Target, an HTH hxlR-type domain-containing protein from Mycobacterium: MPGAEVQMLTKTRPDIGPLQALLATISNKWVTVVFELLTGADELSYGELHRQTKGVSRKMLSATLRDLVRDGLVRRRADTRAVPQRVYYRLTDLGQSLSVTLDDLRMWADAHLEVIAAARRSYYGSAEQGRERSGSPRPHADRAPHVVSGDGFGGRGK

Starting binder: SPRGRRRREAIAALDEALNDYEDLRRRLARAERSGSDDVEEIKRLIRATLMYIGVLQIPIISSS

Structure prediction before any mutation:
């Protein structure tokens, strides 16, 4: 019984793809705003969502909602009895399950916000203090965030 | 590398999100003092911003 199905799960595809797609979807700040709004209500119309997402363009909100519907996290419903027709959005059961996970991440981030911010300050401070230290790096200075060449994107001149 | 690019993008987004959080906290304090109707909206945005900060940790931490 075990051979074919186990091998299909381990060999047929890189199932990292669905996880990566999910992470890409939820690494959008408007996604977390939409989740907060829909968690607090049964359904919201497109207009209600847009009104409560000040600063988002209609194009960005529409794309965000489309991605959430595509990924099965949000359900879209057209109310054909309304004139003009109104469109409503709500979390699916899967979306509600993910909202619990997102709330755990919120609590984790809230609990560690000082550590997160201090790590950033220490990283930037170490880069500057490397020139101010009196001689040699500390024995653990190689743990300093010397991998910050990522800011090179902002300094990339075309 | 693509993994390095994702990490750098998440770090830049994290900086912006932390600034947004601090701005929202200041706005909340003002709204509470003035009795503004905006208090609940601002609280929702704070929760959403903390969720986003939490999500951003995944590519930062897992990419080492």
């Amino acid at each position: 019984m075990p051979g074919a199905e186990v091998q299909m799960l381990t060999k047929t595809r890189p199932d990292i793809g669905p996880l990566q797609a999910l992470l890409a979807t939820i690494s959008n700040k408007w996604v977390t705003v939409v989740f907060e709004l829909l968690t607090g209500a049964d359904e919201l119309s497109y207009g209600e969502l847009h009104r409560q997402t000040k600063g988002v363009s209609r194009k960005m909100l529409s794309a965000t909602l489309r991605d959430l519907v595509r990924d099965g996290l949000v359900r879209r419903r057209a109310d054909t009895r309304a004139v003009p027709q109104r469109v409503y959005y709500r979390l699916t059961d899967l979306g509600q399950s993910l909202s619990v996970t997102l709330d755990d991440l919120r609590m984790w981030a809230d609990a560690h916000l000082e550590v997160i911010a201090a790590a950033r300050r220490s990283y930037y401070g170490s880069a500057e203090q490397g020139r101010e230290r009196s001689g040699s790096p500390r024995p653990h200075a190689d743990r300093a965030p010397h991998v910050v060449s990522g800011d090179g994107f902002g300094g990339r001149g075309k | 590398s693509p993994r390095g690019r994702r990490r750098r993008e998440a770090i830049a987004a994290l900086d912006e999100a932390l600034n947004d959080y601090e701005d929202l906290r200041r706005r909340l304090a003002r709204a509470e003092r003035s009795g503004s109707d905006d208090v609940e909206e601002i609280k929702r945005l704070i929760r959403a911003t903390l969720m986003y900060i939490g999500v951003l940790q995944i590519p930062i931490i897992s990419s080492s």

All structures and outcomes here are computed by a prediction model, not measured, and real binding may differ.

## Round 1

Q: Do the binder substitutions p.Glu16Asp, p.Tyr21Ile and p.Gln57Val improve binding?

A: No, a regression is predicted. Binder Ile21 only grazes target Leu113, where tyrosine nestled, and Val57 keeps target Trp108 but loses Ile116. The shorter side chains probably lack reach. The binder shifts, and its Ile53 also leaves target Leu113. Position 16 makes no lasting contact either way.

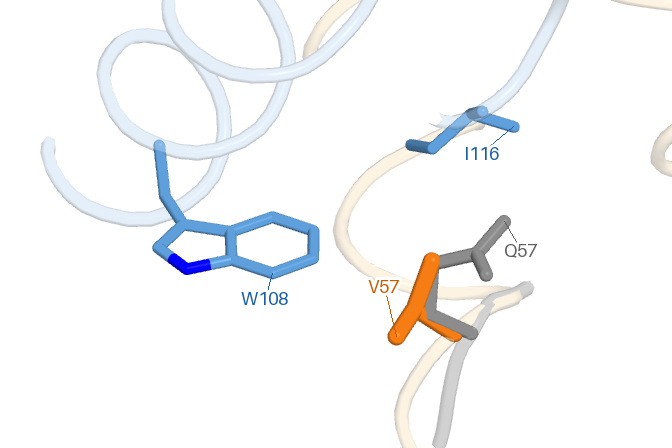
p.Gln57Val with target Trp108 and Ile116; close-ups show old side chains gray, new ones orange and target residues blue. The close-ups each come from a single predicted structure, whose polar contacts are dashed; the text goes by what most predictions agree on, which may be fewer bonds.

## Round 2

Q: Are p.Leu18Glu, p.Glu41Arg and p.Ala48Leu neutral for binding?

A: No, they are predicted to be severely detrimental, leaving no reliable placement. In the parent sequence, Leu18 meets target Arg120, Glu41 pairs with target Lys54, and Ala48 sits against target Thr32 and Val33. Charge repulsion at 41 or crowding at 48 could be responsible.

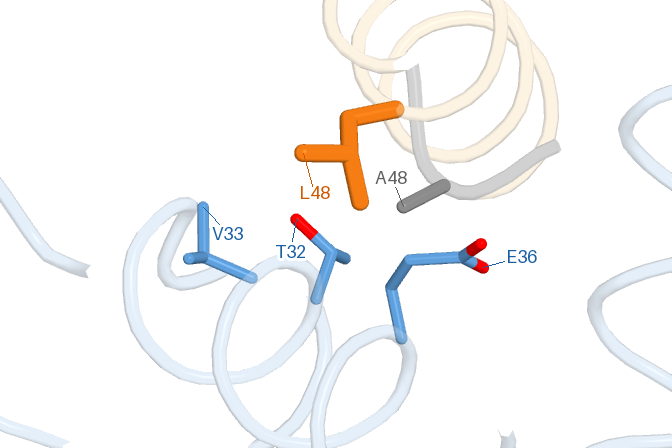
p.Ala48Leu with target Thr32, Val33 and Glu36.

## Round 3

Q: Does the p.Glu41Met, p.Leu45Met variant retain, exceed or fall short of the parent's binding?

A: It is predicted to exceed it and becomes the parent sequence. On the second helix, Met41 trades a salt bridge to target Lys54 for contact with Gln52, while Met45 still covers target Val33. The binder repositions, bringing its Ile11 against target Tyr123 and Tyr124, and its Leu18 against Ala117. Flexible nonpolar side chains may ease this fit.

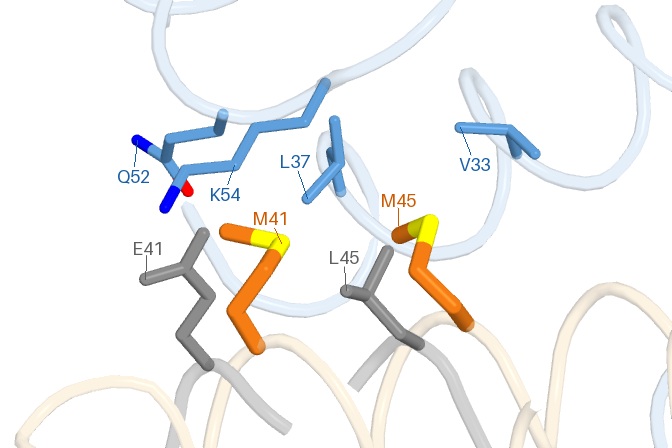
p.Leu45Met and p.Glu41Met with target Val33, Leu37, Gln52 and Lys54.

## Round 4

Q: Do p.Met45Asp, p.Tyr52Phe and p.Gln57Pro raise binding?

A: They don't; predicted binding falls sharply. In a shifted pose, binder Asp45 loses target Val33 and Pro57 loses Trp108 and Ile116, while Phe52 keeps tyrosine's partners. Aspartate suits a greasy patch poorly, and proline may distort the helix.

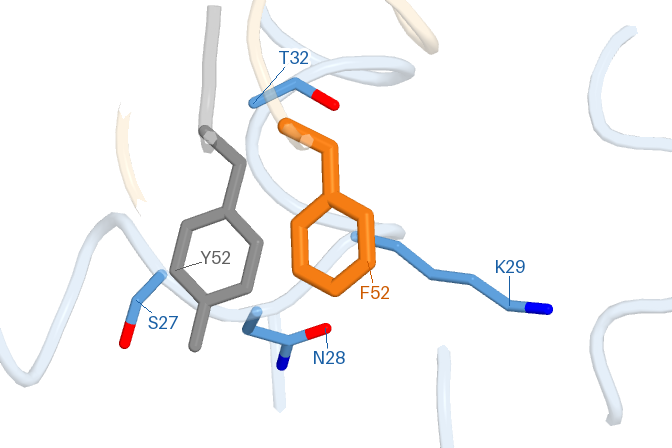
p.Tyr52Phe with target Ser27, Asn28, Lys29 and Thr32.

## Round 5

Q: Do p.Asn19Glu, p.Ser62Ile and p.Ser63Asn represent an improvement?

A: Yes, a predicted improvement, and all three are carried forward. Neither serine near the binder's end had a stable partner; now Ile62 meets target Leu19 and Asn63 brushes target Gln20. Binder Glu19 stays unengaged. The added hydrophobic contact plausibly helps, although binder Ile11 loses the two target tyrosines.

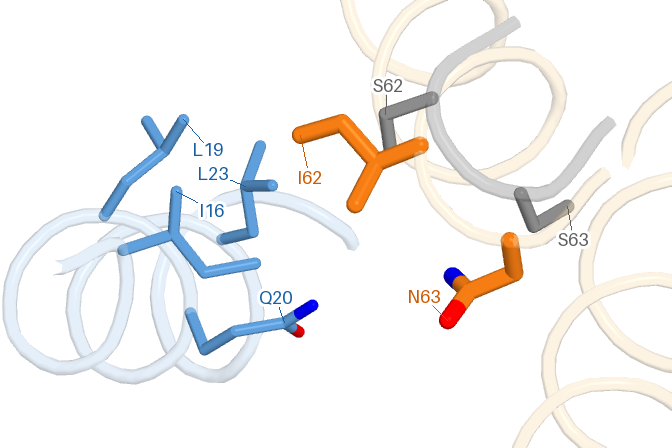
p.Ser62Ile and p.Ser63Asn with target Ile16, Leu19, Gln20 and Leu23, the old binder overlaid on the new pose.

## Round 6

Q: Is combining p.Arg47Trp, p.Met51Pro and p.Gly54Lys a neutral change?

A: No, predicted binding collapses, with no dependable pose. The parent's Arg47 forms a salt bridge with target Glu36, Met51 lies against target Thr32, Leu102 and Arg106, and Gly54 skims target Leu105 and Ala109. Losing the charge pair, kinking the helix and adding bulk could each hurt.

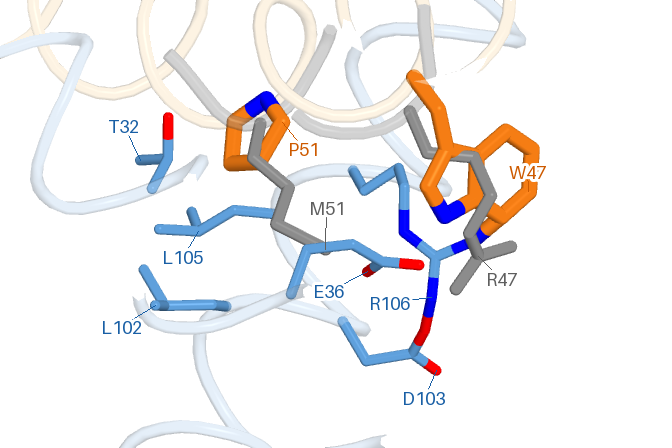
p.Met51Pro and p.Arg47Trp with target Thr32, Glu36, Leu102, Asp103, Leu105 and Arg106.

## Round 7

Q: How does the p.Tyr21Glu, p.Arg30Lys, p.Ile53Tyr variant compare with the parent?

A: It falls far short in the prediction and cannot be placed reliably. Binder Tyr21 and Ile53 both contacted target Leu113, a nonpolar spot that may reject a charge at 21 or a bulky ring at 53. Binder Arg30 had no regular partner.

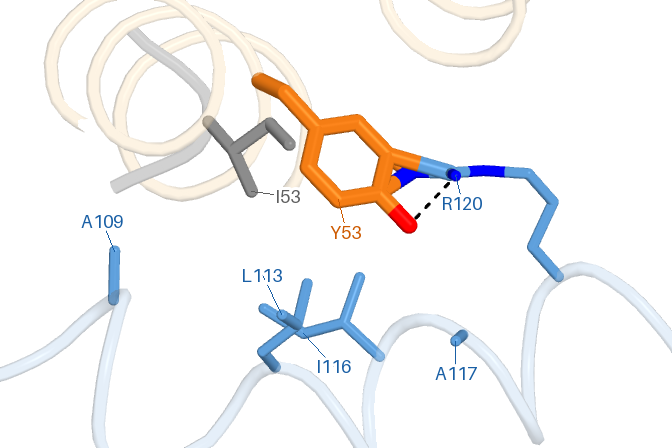
p.Ile53Tyr with target Ala109, Leu113, Ile116, Ala117 and Arg120.

## Round 8

Q: Do p.Leu14Met, p.Leu24Ile and p.Asp38Phe strengthen binding?

A: They don't; it is predicted to weaken greatly, and the pose becomes uncertain. Of the three binder residues, only Leu14 engaged the target, at Ile116 and Arg120. Its replacement is conservative, so the contacts leave so large a loss unexplained.

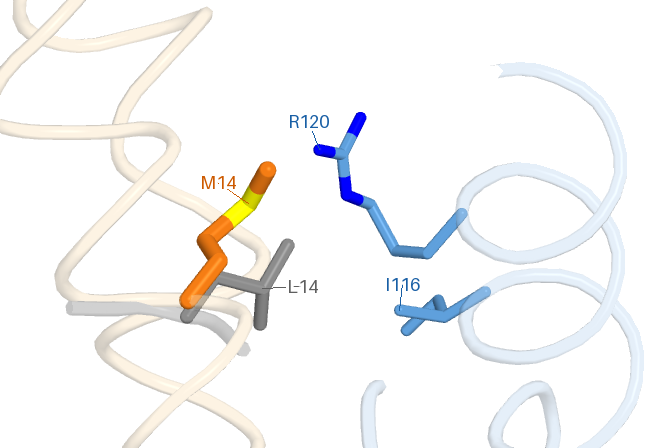
p.Leu14Met with target Ile116 and Arg120, the variant overlaid on the earlier pose.

## Round 9

Q: Are p.Arg30Thr and p.Leu50Glu an improvement?

A: No, a predicted regression. Binder Glu50 gains a salt bridge to target Arg106, but gives up leucine's contact with Leu113 and sits near the negative Asp110. Repulsion and lost packing probably outweigh the new pairing. Position 30 remains off the interface.

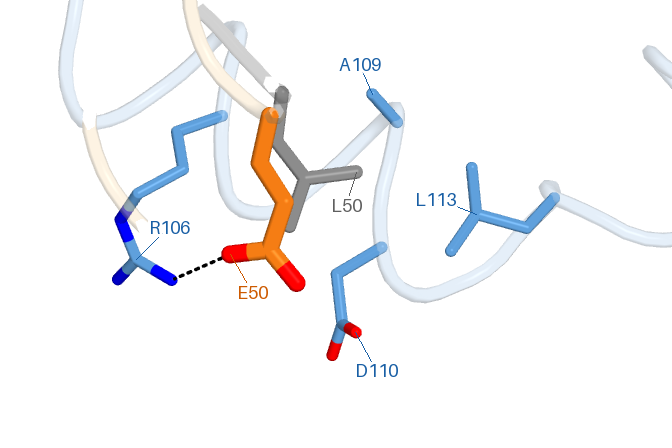
p.Leu50Glu with target Arg106, Ala109, Asp110 and Leu113.

## Round 10

Q: Do p.Met41Glu, p.Met45Asp and p.Ile58Val leave binding unchanged?

A: No, they are expected to be detrimental. Binder Glu41 recovers its salt bridge to target Lys54 but forfeits methionine's contacts with Leu37 and Gln52. Asp45 again loses target Val33, while Val58 still reaches target Leu23. Nonpolar cover at 41 and 45 seems worth more than the charge pair.

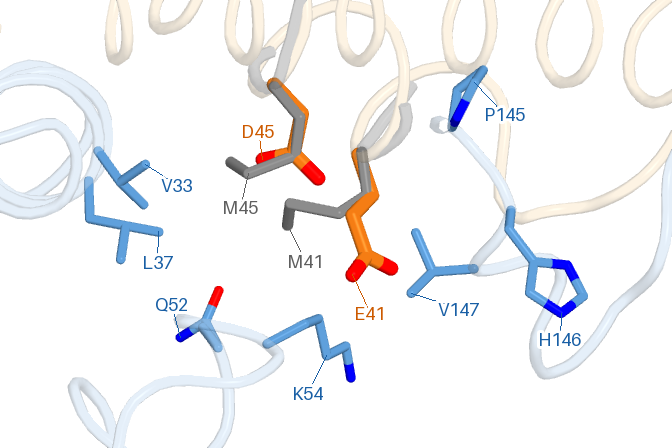
p.Met41Glu and p.Met45Asp with target Val33, Leu37, Gln52, Lys54, Pro145, His146 and Val147.

## Round 11

Q: Does the p.Arg6His, p.Met51Asn, p.Tyr52Thr variant retain, exceed or fall short of the parent's binding?

A: It falls far short, as modelled, and the binder moves. Binder Asn51 keeps methionine's neighbours but puts a polar amide against target Leu102, a likely cost. Thr52 replaces tyrosine's broad contact around target Ser27 to Lys29 with a hydrogen bond to Thr32. Position 6 stays marginal.

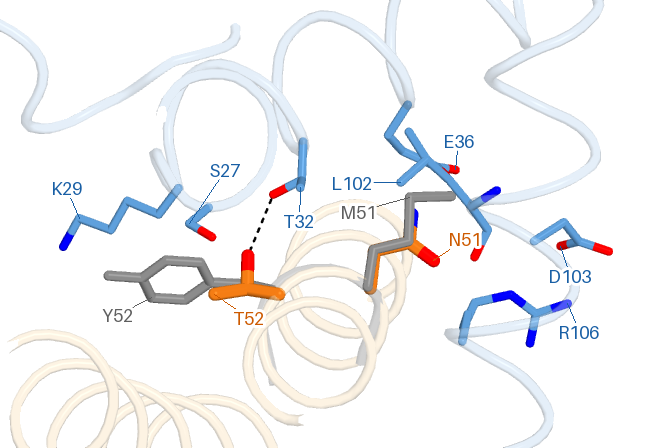
p.Met51Asn and p.Tyr52Thr with target Ser27, Lys29, Thr32, Glu36, Leu102, Asp103 and Arg106.

## Round 12

Q: Do p.Asp38Glu, p.Tyr52Asn and p.Pro59Val raise binding?

A: They are predicted to, and this variant becomes the parent sequence. Binder Asn52 covers less than tyrosine did, but hydrogen-bonds to the backbone of target Ser27 and keeps Lys29. Val59 meets target Leu23 as proline did, and position 38 stays free. The binder resettles, its Val55 and Ile58 gaining target Leu105. The new bond or a more regular helix may contribute.

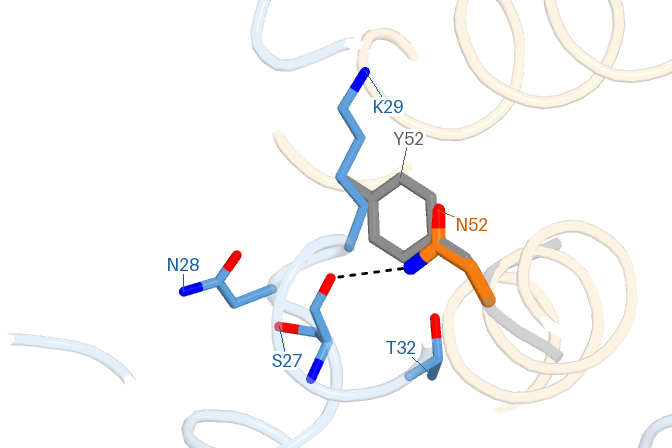
p.Tyr52Asn with target Ser27, Asn28, Lys29 and Thr32.

## Round 13

Q: Do p.Glu19Tyr and p.Gly54Trp improve binding?

A: No, a large regression is predicted. Binder Trp54 presses against target Leu105 and Arg106, where glycine only skimmed the surface. The pose changes, and binder Asp15 loses its bonds to target Arg120 and Tyr124, suggesting that the ring wedges the partners apart. Position 19 remains unpartnered.

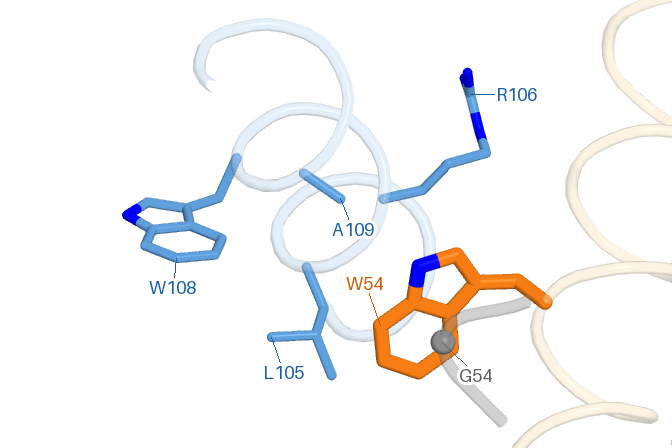
p.Gly54Trp with target Leu105, Arg106, Trp108 and Ala109.

## Round 14

Q: Are p.Leu18Gln, p.Ala48Val and p.Ile53Val neutral?

A: No, they are strongly detrimental in the model. Binder Gln18 moves closer to target Leu113, Val53 loosens from it, and Val48 adds target Glu36 but lacks alanine's backbone hydrogen bond to Thr32. As the binder shifts, its Asp15 loses target Tyr124. Position 48 may have little room for branching.

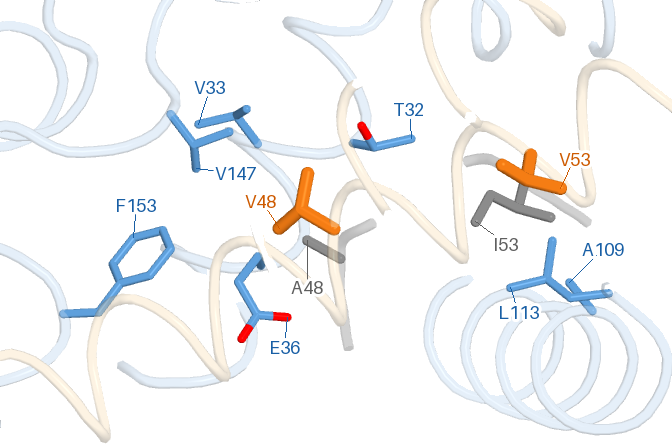
p.Ala48Val and p.Ile53Val with target Thr32, Val33, Glu36, Ala109, Leu113, Val147 and Phe153.

## Round 15

Q: Where does the p.Ile11Ala, p.Glu38Asp, p.Val55Ile variant stand against the parent?

A: It roughly retains the predicted binding, and the parent stays. Binder Ile55 keeps target Ile26, Ser27 and Leu105 and adds Leu102, so this pocket apparently accepts a slightly larger hydrophobe. Position 11 remains peripheral, and 38 makes no lasting contact.

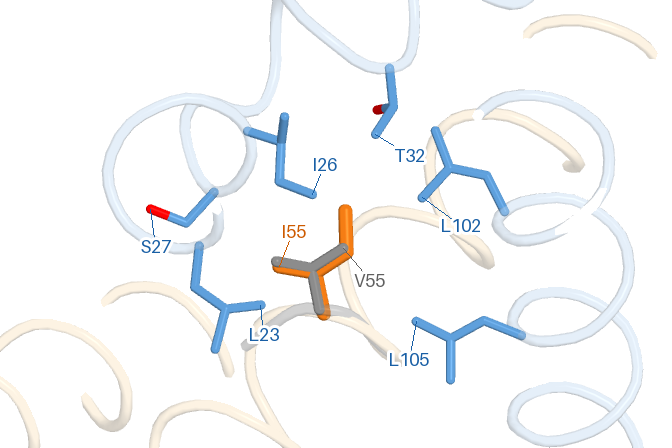
p.Val55Ile with target Leu23, Ile26, Ser27, Thr32, Leu102 and Leu105.

## Round 16

Q: Do p.Glu19Asp, p.Leu50Trp and p.Asn52Asp increase binding?

A: They don't; predicted binding drops steeply, and no trustworthy pose emerges. Tryptophan may not fit where binder Leu50 lay among target Arg106, Asp110 and Leu113. Aspartate also lacks the amide donor that binder Asn52 probably offered to the target's Ser27 backbone. Position 19 had no partner to lose.

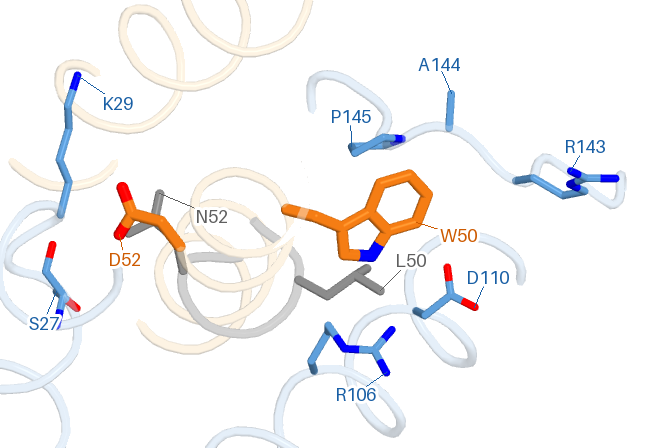
p.Leu50Trp and p.Asn52Asp with target Ser27, Lys29, Arg106, Asp110, Arg143, Ala144 and Pro145.

## Round 17

Q: Is the p.Glu16Ile, p.Glu19Leu, p.Met45Lys variant an improvement?

A: No, a major predicted regression. Binder Lys45 loses target Val33, as aspartate did, suggesting that neither charge suits this spot. The binder shifts, and its Arg44 loses both bonds to target Glu36. Binder Ile16 gives up a faint contact with target Lys29, and Leu19 finds no partner.

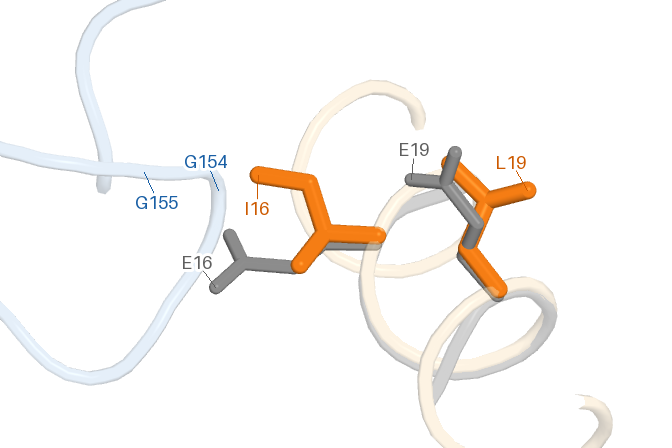
p.Glu16Ile and p.Glu19Leu with target Gly154 and Gly155, the old binder overlaid on the new pose.

## Round 18

Q: Are p.Leu24Glu and p.Glu38Arg neutral for binding?

A: Yes, about neutral by prediction, so the parent stays. Binder Glu24 drops leucine's contact with Val148 in a target loop, and position 38 remains unengaged. The pose shifts and binder Val55 loses target Leu105, apparently at little net cost.

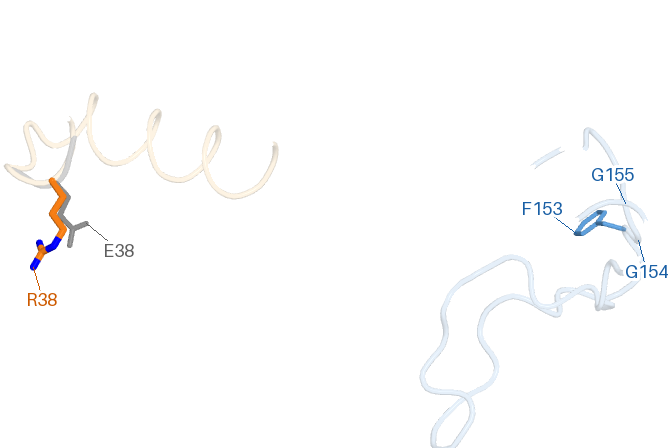
p.Glu38Arg with target Phe153, Gly154 and Gly155.

## What the target wants

The best design, from round 12, is predicted to bind far better than the start: SPRGRRRREAIAALDEALEDYEDLRRRLARAERSGSDEVEMIKRMIRATLMNIGVLQIVIIINS

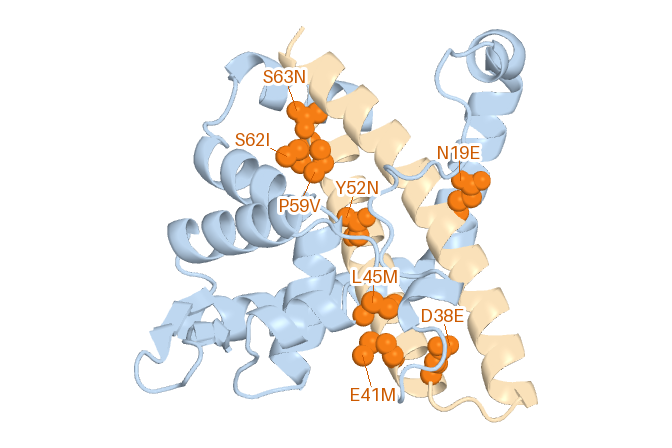
The final complex, target pale blue and binder pale orange, with side chains that differ from the start as orange spheres.

The predictions favor a largely nonpolar face on the binder's second helix, though substitutions came in groups and individual preferences are inferred. Met41 covers target Leu37 and Gln52, Met45 covers Val33, and Met51 reaches Leu102. Binder Leu50 and Ile53, with Tyr21 from the first helix, surround target Leu113. Binder Val55, Ile58, Val59 and Ile62 line the patch formed by target Leu23, Ile26 and Leu105, while Gln57 meets Trp108 and Leu14 meets Ile116.

Polar anchors complete the modelled fit: binder Arg44 and Arg47 to target Glu36, binder Asp15 to target Arg120 and Tyr124, and binder Asn52 to the target's Ser27 backbone.

The predictions favor keeping binder positions 48 and 54 small, and avoiding charge at 45, glutamate or tryptophan at 50, and proline within the contact helix.